# Interface edits in a minibinder against a Bacteroidota SiaC family protein

The binder covered a mostly helical surface of a SiaC family regulatory phosphoprotein domain-containing protein from Bacteroidota. On this surface, aliphatic and aromatic side chains lay alongside several acidic residues, a lysine and a short stretch of loop.

Target sequence: MGGWNGTVGKTMGLDIIKIEPTRVTPQVLFLEGHLEIRGRSISENSTDFFRPLEDWVAAYVEQTEVRTRVVLAFDFINTASTKWVYAIVKRLAQYRNVHEMVSIEWYYEKGDEDQYELGQIIHSFIDCPFIFYETEQT

Starting binder, 67 residues: PISEESSKKEKLEIMARAFGNALKDYKGVKIIIVEVDDGYAVEIENLDDEEIREFLMTLFEGAINSN

Backbone model:
């Protein structure tokens, strides 16, 4: 726990992550029961953006036992970011009783076959419940 | 045992298209699917980002070796 200066004998709740979107990075809301990443993810420095998110999810999976809705709604996502999203979903798949506890909602615009197929590809490699939602074109 | 080679080829082609579009930032990248013996091999040309190459090859090899 970086920056943590207390000792706790019992499990602590995780801090909420709330990140506003930029032109090149998505909006993020991570709290107990709800993990959300939405928008564009095209930053050249995807590691600095996503590493803290993966660390949070790893701790979340180990420290909580809460039904969790995961919203992944990318307008566009580059391959570097996709690598990190894959890593995050893989961490979530390690959740105890994952088939009851985790639901991955993958959002894609109508007609965006590439985004739809990307979600299906991730789902084909990771045994975690997915629901695919088609949204209106913009 | 009878292989589902046509289904596997379709998955590999879908993956190649999806990642090819996501790789538009990389000039001249080619994802090549080759039929060999009773399976497939995948090569990625002109991609000099080793982390991205390793990620993609892991997924393609996983698809090639799955049943």
């Amino acid at each position: 726990m970086g920056g943590w200066n207390g000792t706790v004998g019992k499990t602590m709740g995780l801090d909420i992550i709330k990140i506003e979107p930029t032109r090149v990075t998505p909006q993020v809301l991570f709290l107990e029961g709800h993990l959300e990443i939405r928008g564009r993810s095209i930053s050249e420095n995807s590691t600095d953006f996503f590493r803290p998110l993966e660390d949070w999810v790893a701790a979340y999976v180990e420290q909580t036992e809460v039904r969790t809705r995961v919203v992944l709604a990318f307008d566009f996502i580059n391959t570097a970011s996709t690598k990190w999203v894959y890593a995050i979903v893989k961490r979530l798949a390690q959740y105890r009783n994952v088939h009851e506890m985790v639901s991955i909602e993958w959002y894609y615009e109508k007609g965006d076959e590439d985004q739809y197929e990307l979600g299906q590809i991730i789902h084909s490699f990771i045994d975690c419940p997915f629901i695919f939602y088609e949204t209106e074109q913009t | 045992p009878i292989s589902e080679e046509s289904s596997k080829k379709e998955k590999l082609e879908i993956m190649a298209r999806a990642f090819g579009n996501a790789l538009k930032d990389y000039k001249g990248v080619k994802i090549i699917i080759v039929e060999v013996d009773d399976g497939y091999a995948v090569e990625i040309e002109n991609l000099d980002d080793e982390e991205i190459r390793e990620f993609l090859m892991t997924l393609f090899e996983g698809a090639i070796n799955s049943n």

At the start, binder helix 1 lay against target D114, E117, L118, I121 and F125 and reached across to T79. Helix 2 covered target T79, A80, T82, K83, Y86 and F125. All structures and binding outcomes described here were predicted by computation, and none came from an experiment. Each mutant was built from and compared with the template, meaning the best design up to that point.

1. G62S+A63V lowered predicted affinity. Both original residues, on binder helix 2, only grazed target F125, and the mutant could not be placed reliably on the target. Larger side chains may have crowded this spot, although neither edit was tested alone.

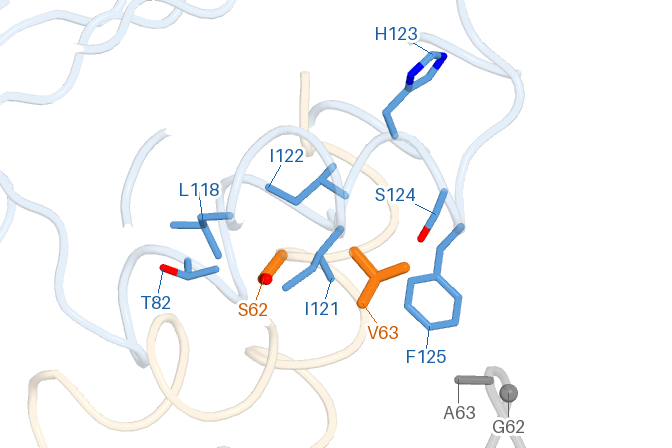
G62S+A63V is laid onto the template's pose near target I121, S124 and F125, with old side chains in gray, new ones in orange and target residues in blue. Here and below, any dashes link polar atoms that lie close in one sampled model; the description keeps to bonds found in a majority of the models.

2. R17S+L59D was predicted to be severely damaging. Binder R17 had formed a salt bridge with target E117, while L59 had rested against target Y86 and F125. No dependable binding mode emerged. Losing the ion pair, putting a carboxylate against aromatic rings, or both could account for the drop.

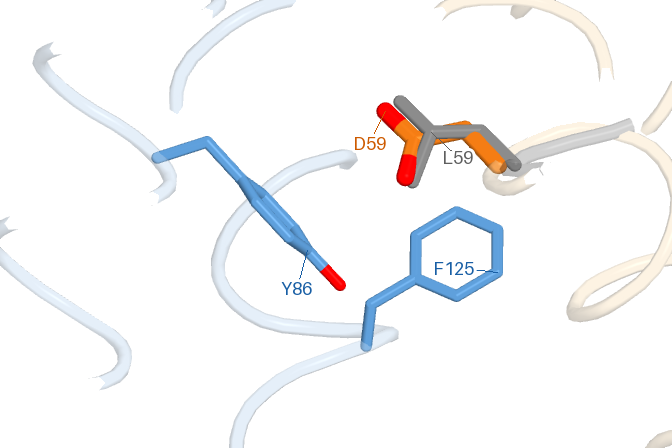
L59D is laid onto the template's pose beside target Y86 and F125.

3. K11T+I52H was computed to be highly unfavorable. Binder K11 had only brushed target S124 and F125, whereas I52 on helix 2 had sat against target T79, A80 and K83. A polar ring may have fitted poorly there, but the mutant's placement was uncertain and the edits could not be separated.

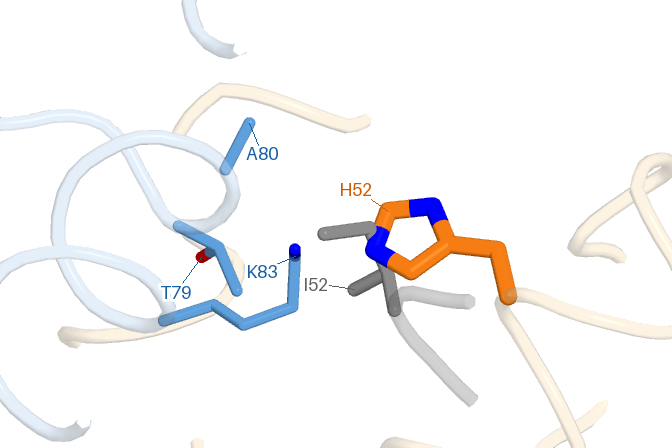
I52H is laid onto the template's pose beside target T79, A80 and K83.

4. S3F raised predicted affinity and entered the template. The serine, in the binder's N-terminal loop, had made no lasting contact, but the phenylalanine lay against target Q120, I121 and S124. Its ring probably extended the buried surface along that target helix.

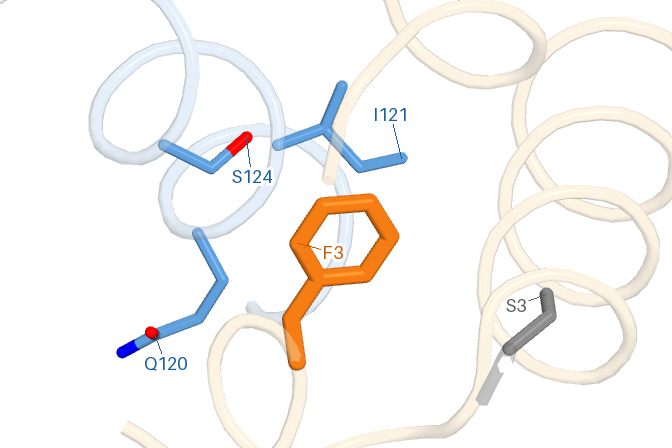
S3F is shown with target Q120, I121 and S124, with the old binder laid onto the new pose.

5. With I14H+A18D, predicted affinity was much lower. On binder helix 1, I14 had leaned on target E117 and A18 had just reached target I121. The mutant had no trustworthy pose. An aspartate facing a hydrophobic residue amid acidic neighbors was a plausible cause, though the histidine may have contributed.

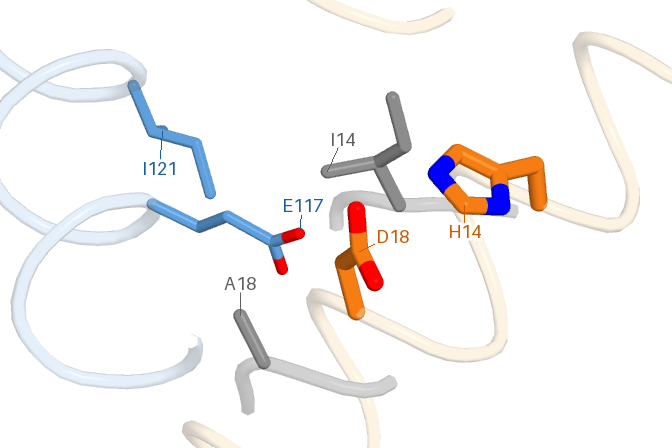
I14H+A18D is shown with target E117 and I121.

6. F3L+L23A was computed to be unfavorable. Binder F3 had covered target Q120, I121 and S124, and L23 on helix 1 had met target T79. Neither replacement held a steady contact, and the binder adopted a different pose, suggesting that one or both larger side chains had helped to position it.

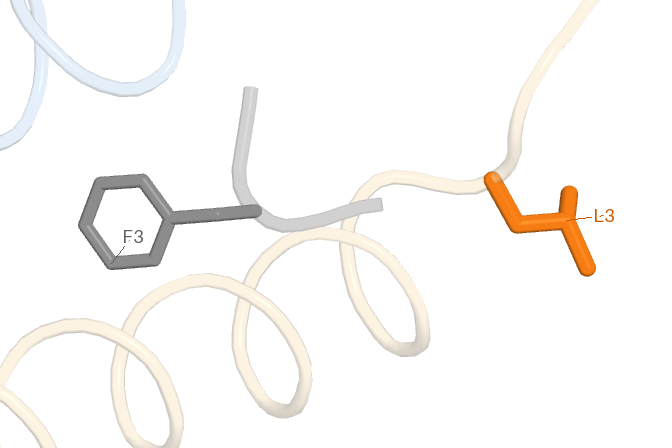
F3L is shown with the old binder laid onto the new pose and no target residue near enough to draw.

7. F19Y was predicted to be very damaging. Binder F19, on helix 1, had nestled against target L118 and I121, and with tyrosine the complex could not be modelled convincingly. The only addition was a hydroxyl, which presumably lacked room or a hydrogen-bond partner in this nonpolar site.

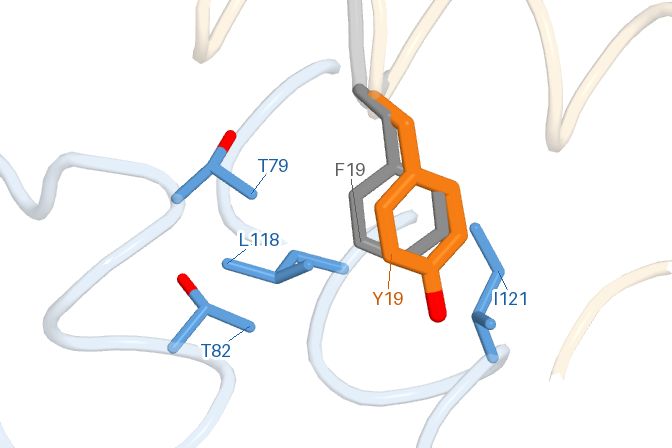
F19Y is laid onto the template's pose among target T79, T82, L118 and I121.

8. E4K left predicted affinity about the same and was not kept. The glutamate in the binder's loop had rested on target S124, while the lysine only skimmed target H123. Tolerance of a charge reversal suggested that this position contributed little.

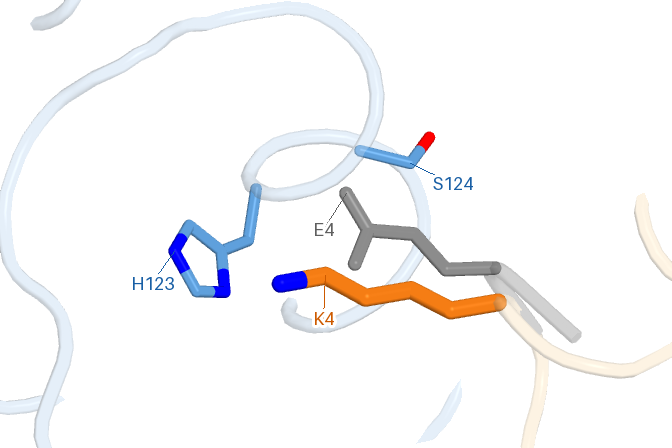
E4K is shown with target H123 and S124.

9. For F55Y+G62A, predicted affinity was lower. On binder helix 2, Y55 kept the phenylalanine's contacts with target T82, K83 and Y86, reached T79, and hydrogen-bonded to the side chain and backbone of T82. Binder A62 met target F125 more fully than glycine had. These added contacts did not explain the decline.

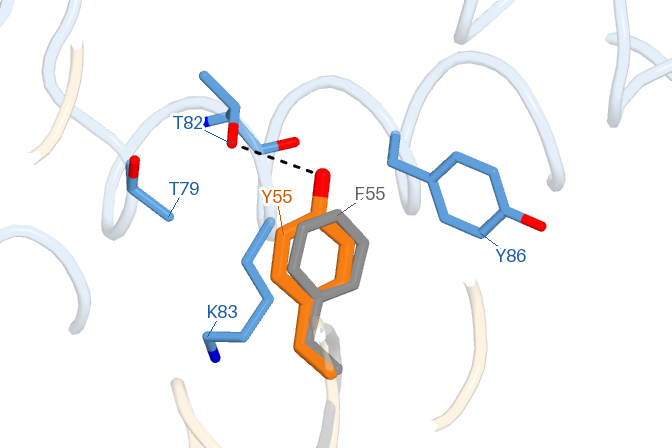
F55Y is shown with target T79, T82, K83 and Y86.

10. N21V+G62F was computed to be strongly unfavorable. Binder N21 had lain against target D114 and hydrogen-bonded to it, and G62 had been at the fringe of target F125. No reliable pose was found. Valine could not make that bond, but crowding was also plausible, since every mutant that enlarged position 62 fared worse, always alongside another edit.

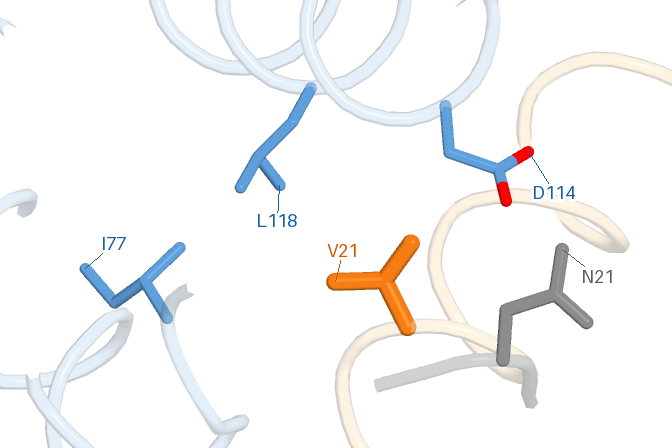
N21V is laid onto the template's pose near target I77, D114 and L118.

11. A18V made predicted affinity much higher and was carried forward. Where alanine on binder helix 1 had scarcely reached target I121, valine fitted against D114, L118 and I121, probably filling a gap with nonpolar surface. Binder R17 also switched its salt bridge from target E117 to D114.

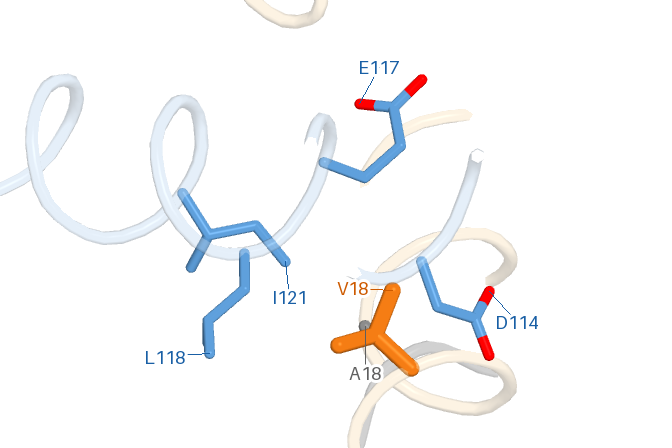
A18V is shown with target D114, E117, L118 and I121.

12. S6R+A22G was predicted to be advantageous, and both edits joined the template. In the binder's loop, S6 had lacked a steady partner and R6 only brushed target E117. On helix 1, A22 had rested against target N78 and T79, whereas G22 made a backbone-to-backbone hydrogen bond with T79. Binder F19 traded contact with target L118 for T79, and binder E51 lost its packing against target K83. Removing the methyl may have let the helix settle closer, but neither edit was isolated.

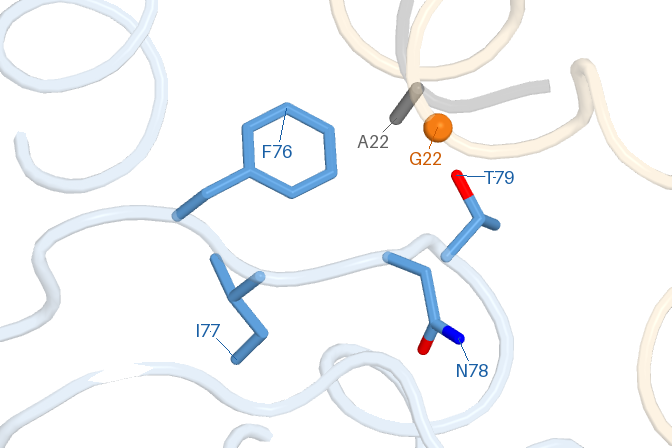
A22G is shown with target F76, I77, N78 and T79.

13. F19L was predicted to be tolerated, with no clear gain, so the template kept F19. Leucine retained the backbone hydrogen bond to target T79 but lost the ring's packing against T79 and I121, and binder L56 also parted from T79. Together with F19Y, this suggested that nonpolar character mattered more here than aromaticity.

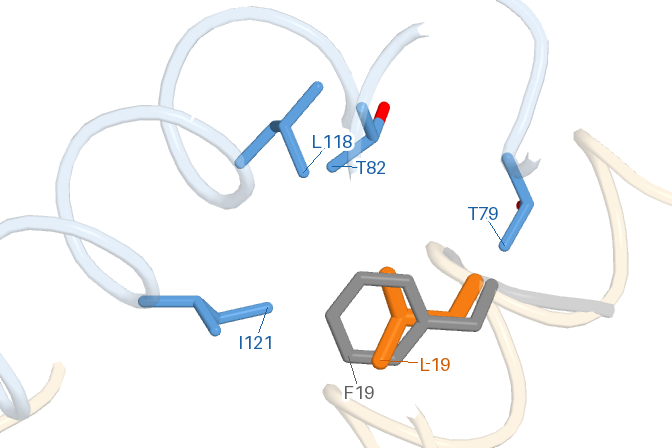
F19L is shown with target T79, T82, L118 and I121.

14. L59Y sharply lowered predicted affinity. The tyrosine on binder helix 2 kept the leucine's contacts with target Y86 and F125 and added I121, so contacts alone did not account for the loss. Its bulk or its hydroxyl may have suited this hydrophobic patch poorly.

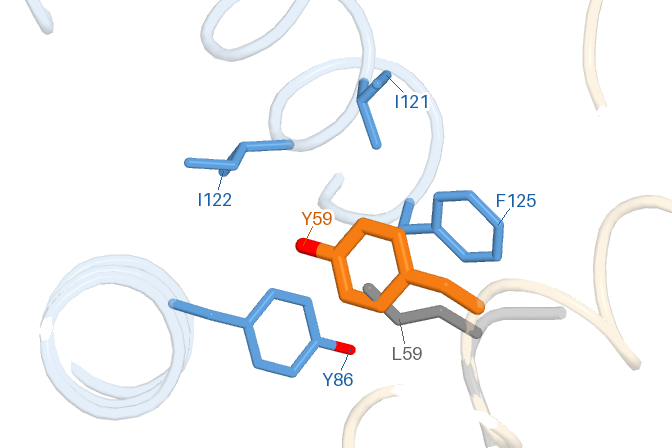
L59Y is shown with target Y86, I121, I122 and F125.

15. N21Q+E51D was computed to be roughly neutral and was not adopted. Binder N21's hydrogen bond to target D114 gave way to glancing contacts with F76 and D114. Binder E51's salt bridge with target K83 dwindled to a faint touch, while binder E4 settled against target S124. Neither lost polar interaction appeared essential.

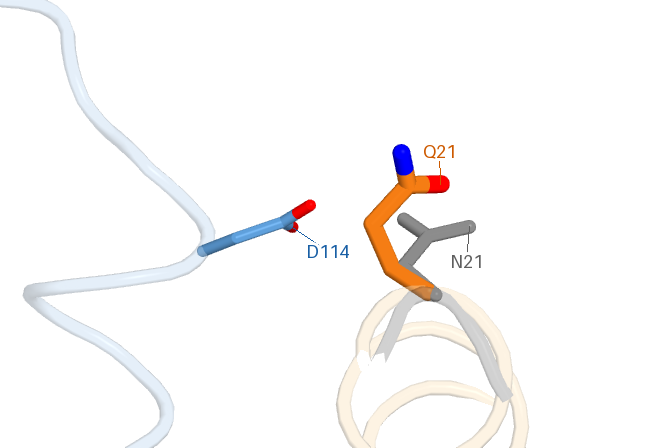
N21Q is shown with target D114.

16. With I52M, predicted affinity was essentially unchanged, and the template stayed as it was. Binder I52 had contacted target A80, and methionine reached both T79 and A80. Among smaller shifts, binder L56 lost contact with target T79 and binder E4 met target S124. The site seemed to accept either nonpolar shape.

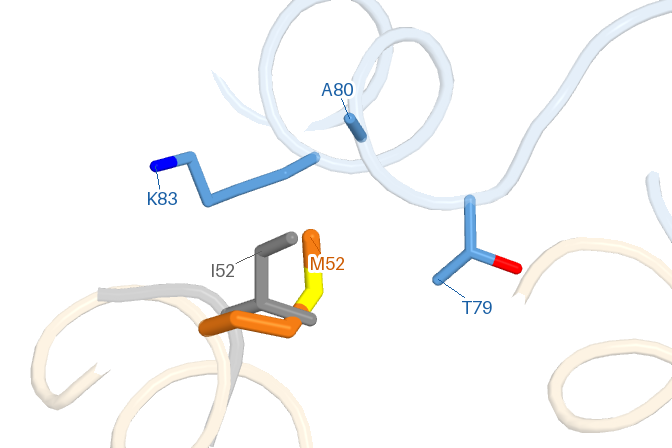
I52M is shown with target T79, A80 and K83.

17. I2A+G22A was predicted to be damaging and was dropped. Binder loop position 2 lost its marginal contact with target Y116. The restored A22 met target N78 and T79, and binder F19 shifted from target T79 back to L118. The backbone-to-backbone hydrogen bond with T79 survived, so that bond could not explain the difference. With R6 still present, the result was consistent with a preference for glycine at position 22, although I2A may have contributed.

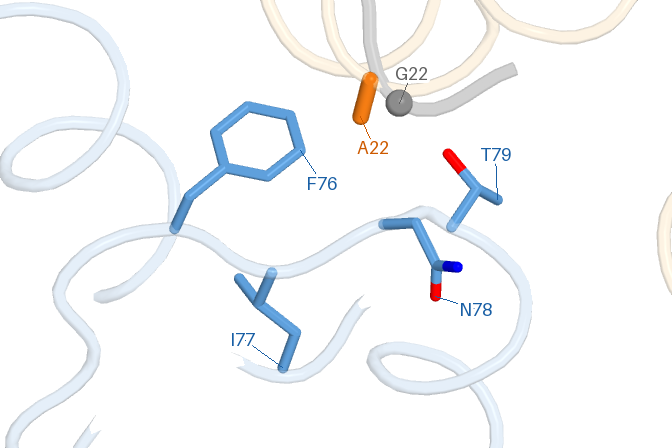
G22A is shown with target F76, I77, N78 and T79.

The best design was mutant 12, which carried S3F+S6R+A18V+A22G. Its predicted affinity was much higher than that of the starting binder, and its interface was modelled with confidence.

Final sequence: PIFEERSKKEKLEIMARVFGNGLKDYKGVKIIIVEVDDGYAVEIENLDDEEIREFLMTLFEGAINSN

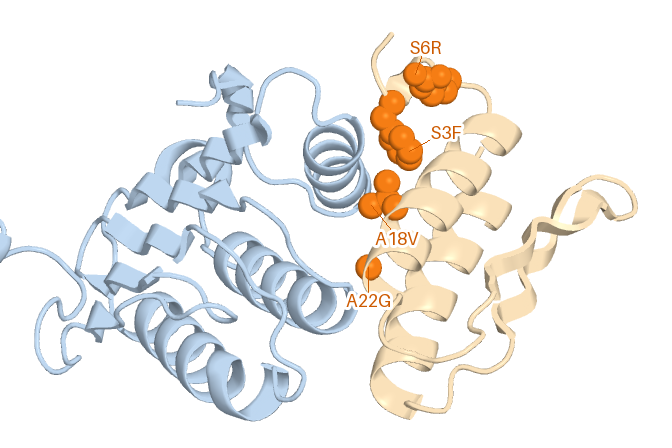
The final complex is shown with the target in pale blue, the binder in pale orange and the side chains that differ from the start as orange spheres.

Overall, the predictions favored well-fitted nonpolar side chains over target Y86, L118, I121 and F125. The clearest gains came from valine at binder position 18 and phenylalanine at position 3. Binder position 19 accepted phenylalanine or leucine, and position 59 did best with leucine. Near target T79 to K83, the predictions supported isoleucine or methionine at binder position 52 and, on the weaker evidence of paired edits, glycine at 22 and phenylalanine at 55. Binder R17 formed salt bridges with target E113 and D114 in the final model, though its value was never isolated, while the polar residues at 4, 21 and 51 tolerated the replacements tried.

The predictions argued most clearly against tyrosine at binder positions 19 and 59. Paired edits also cautioned against aspartate at 18 or 59, histidine at 52 and anything larger than glycine at 62. Added contacts did not ensure higher predicted affinity, and this target appeared to reward them when the side chain matched its site in both size and polarity.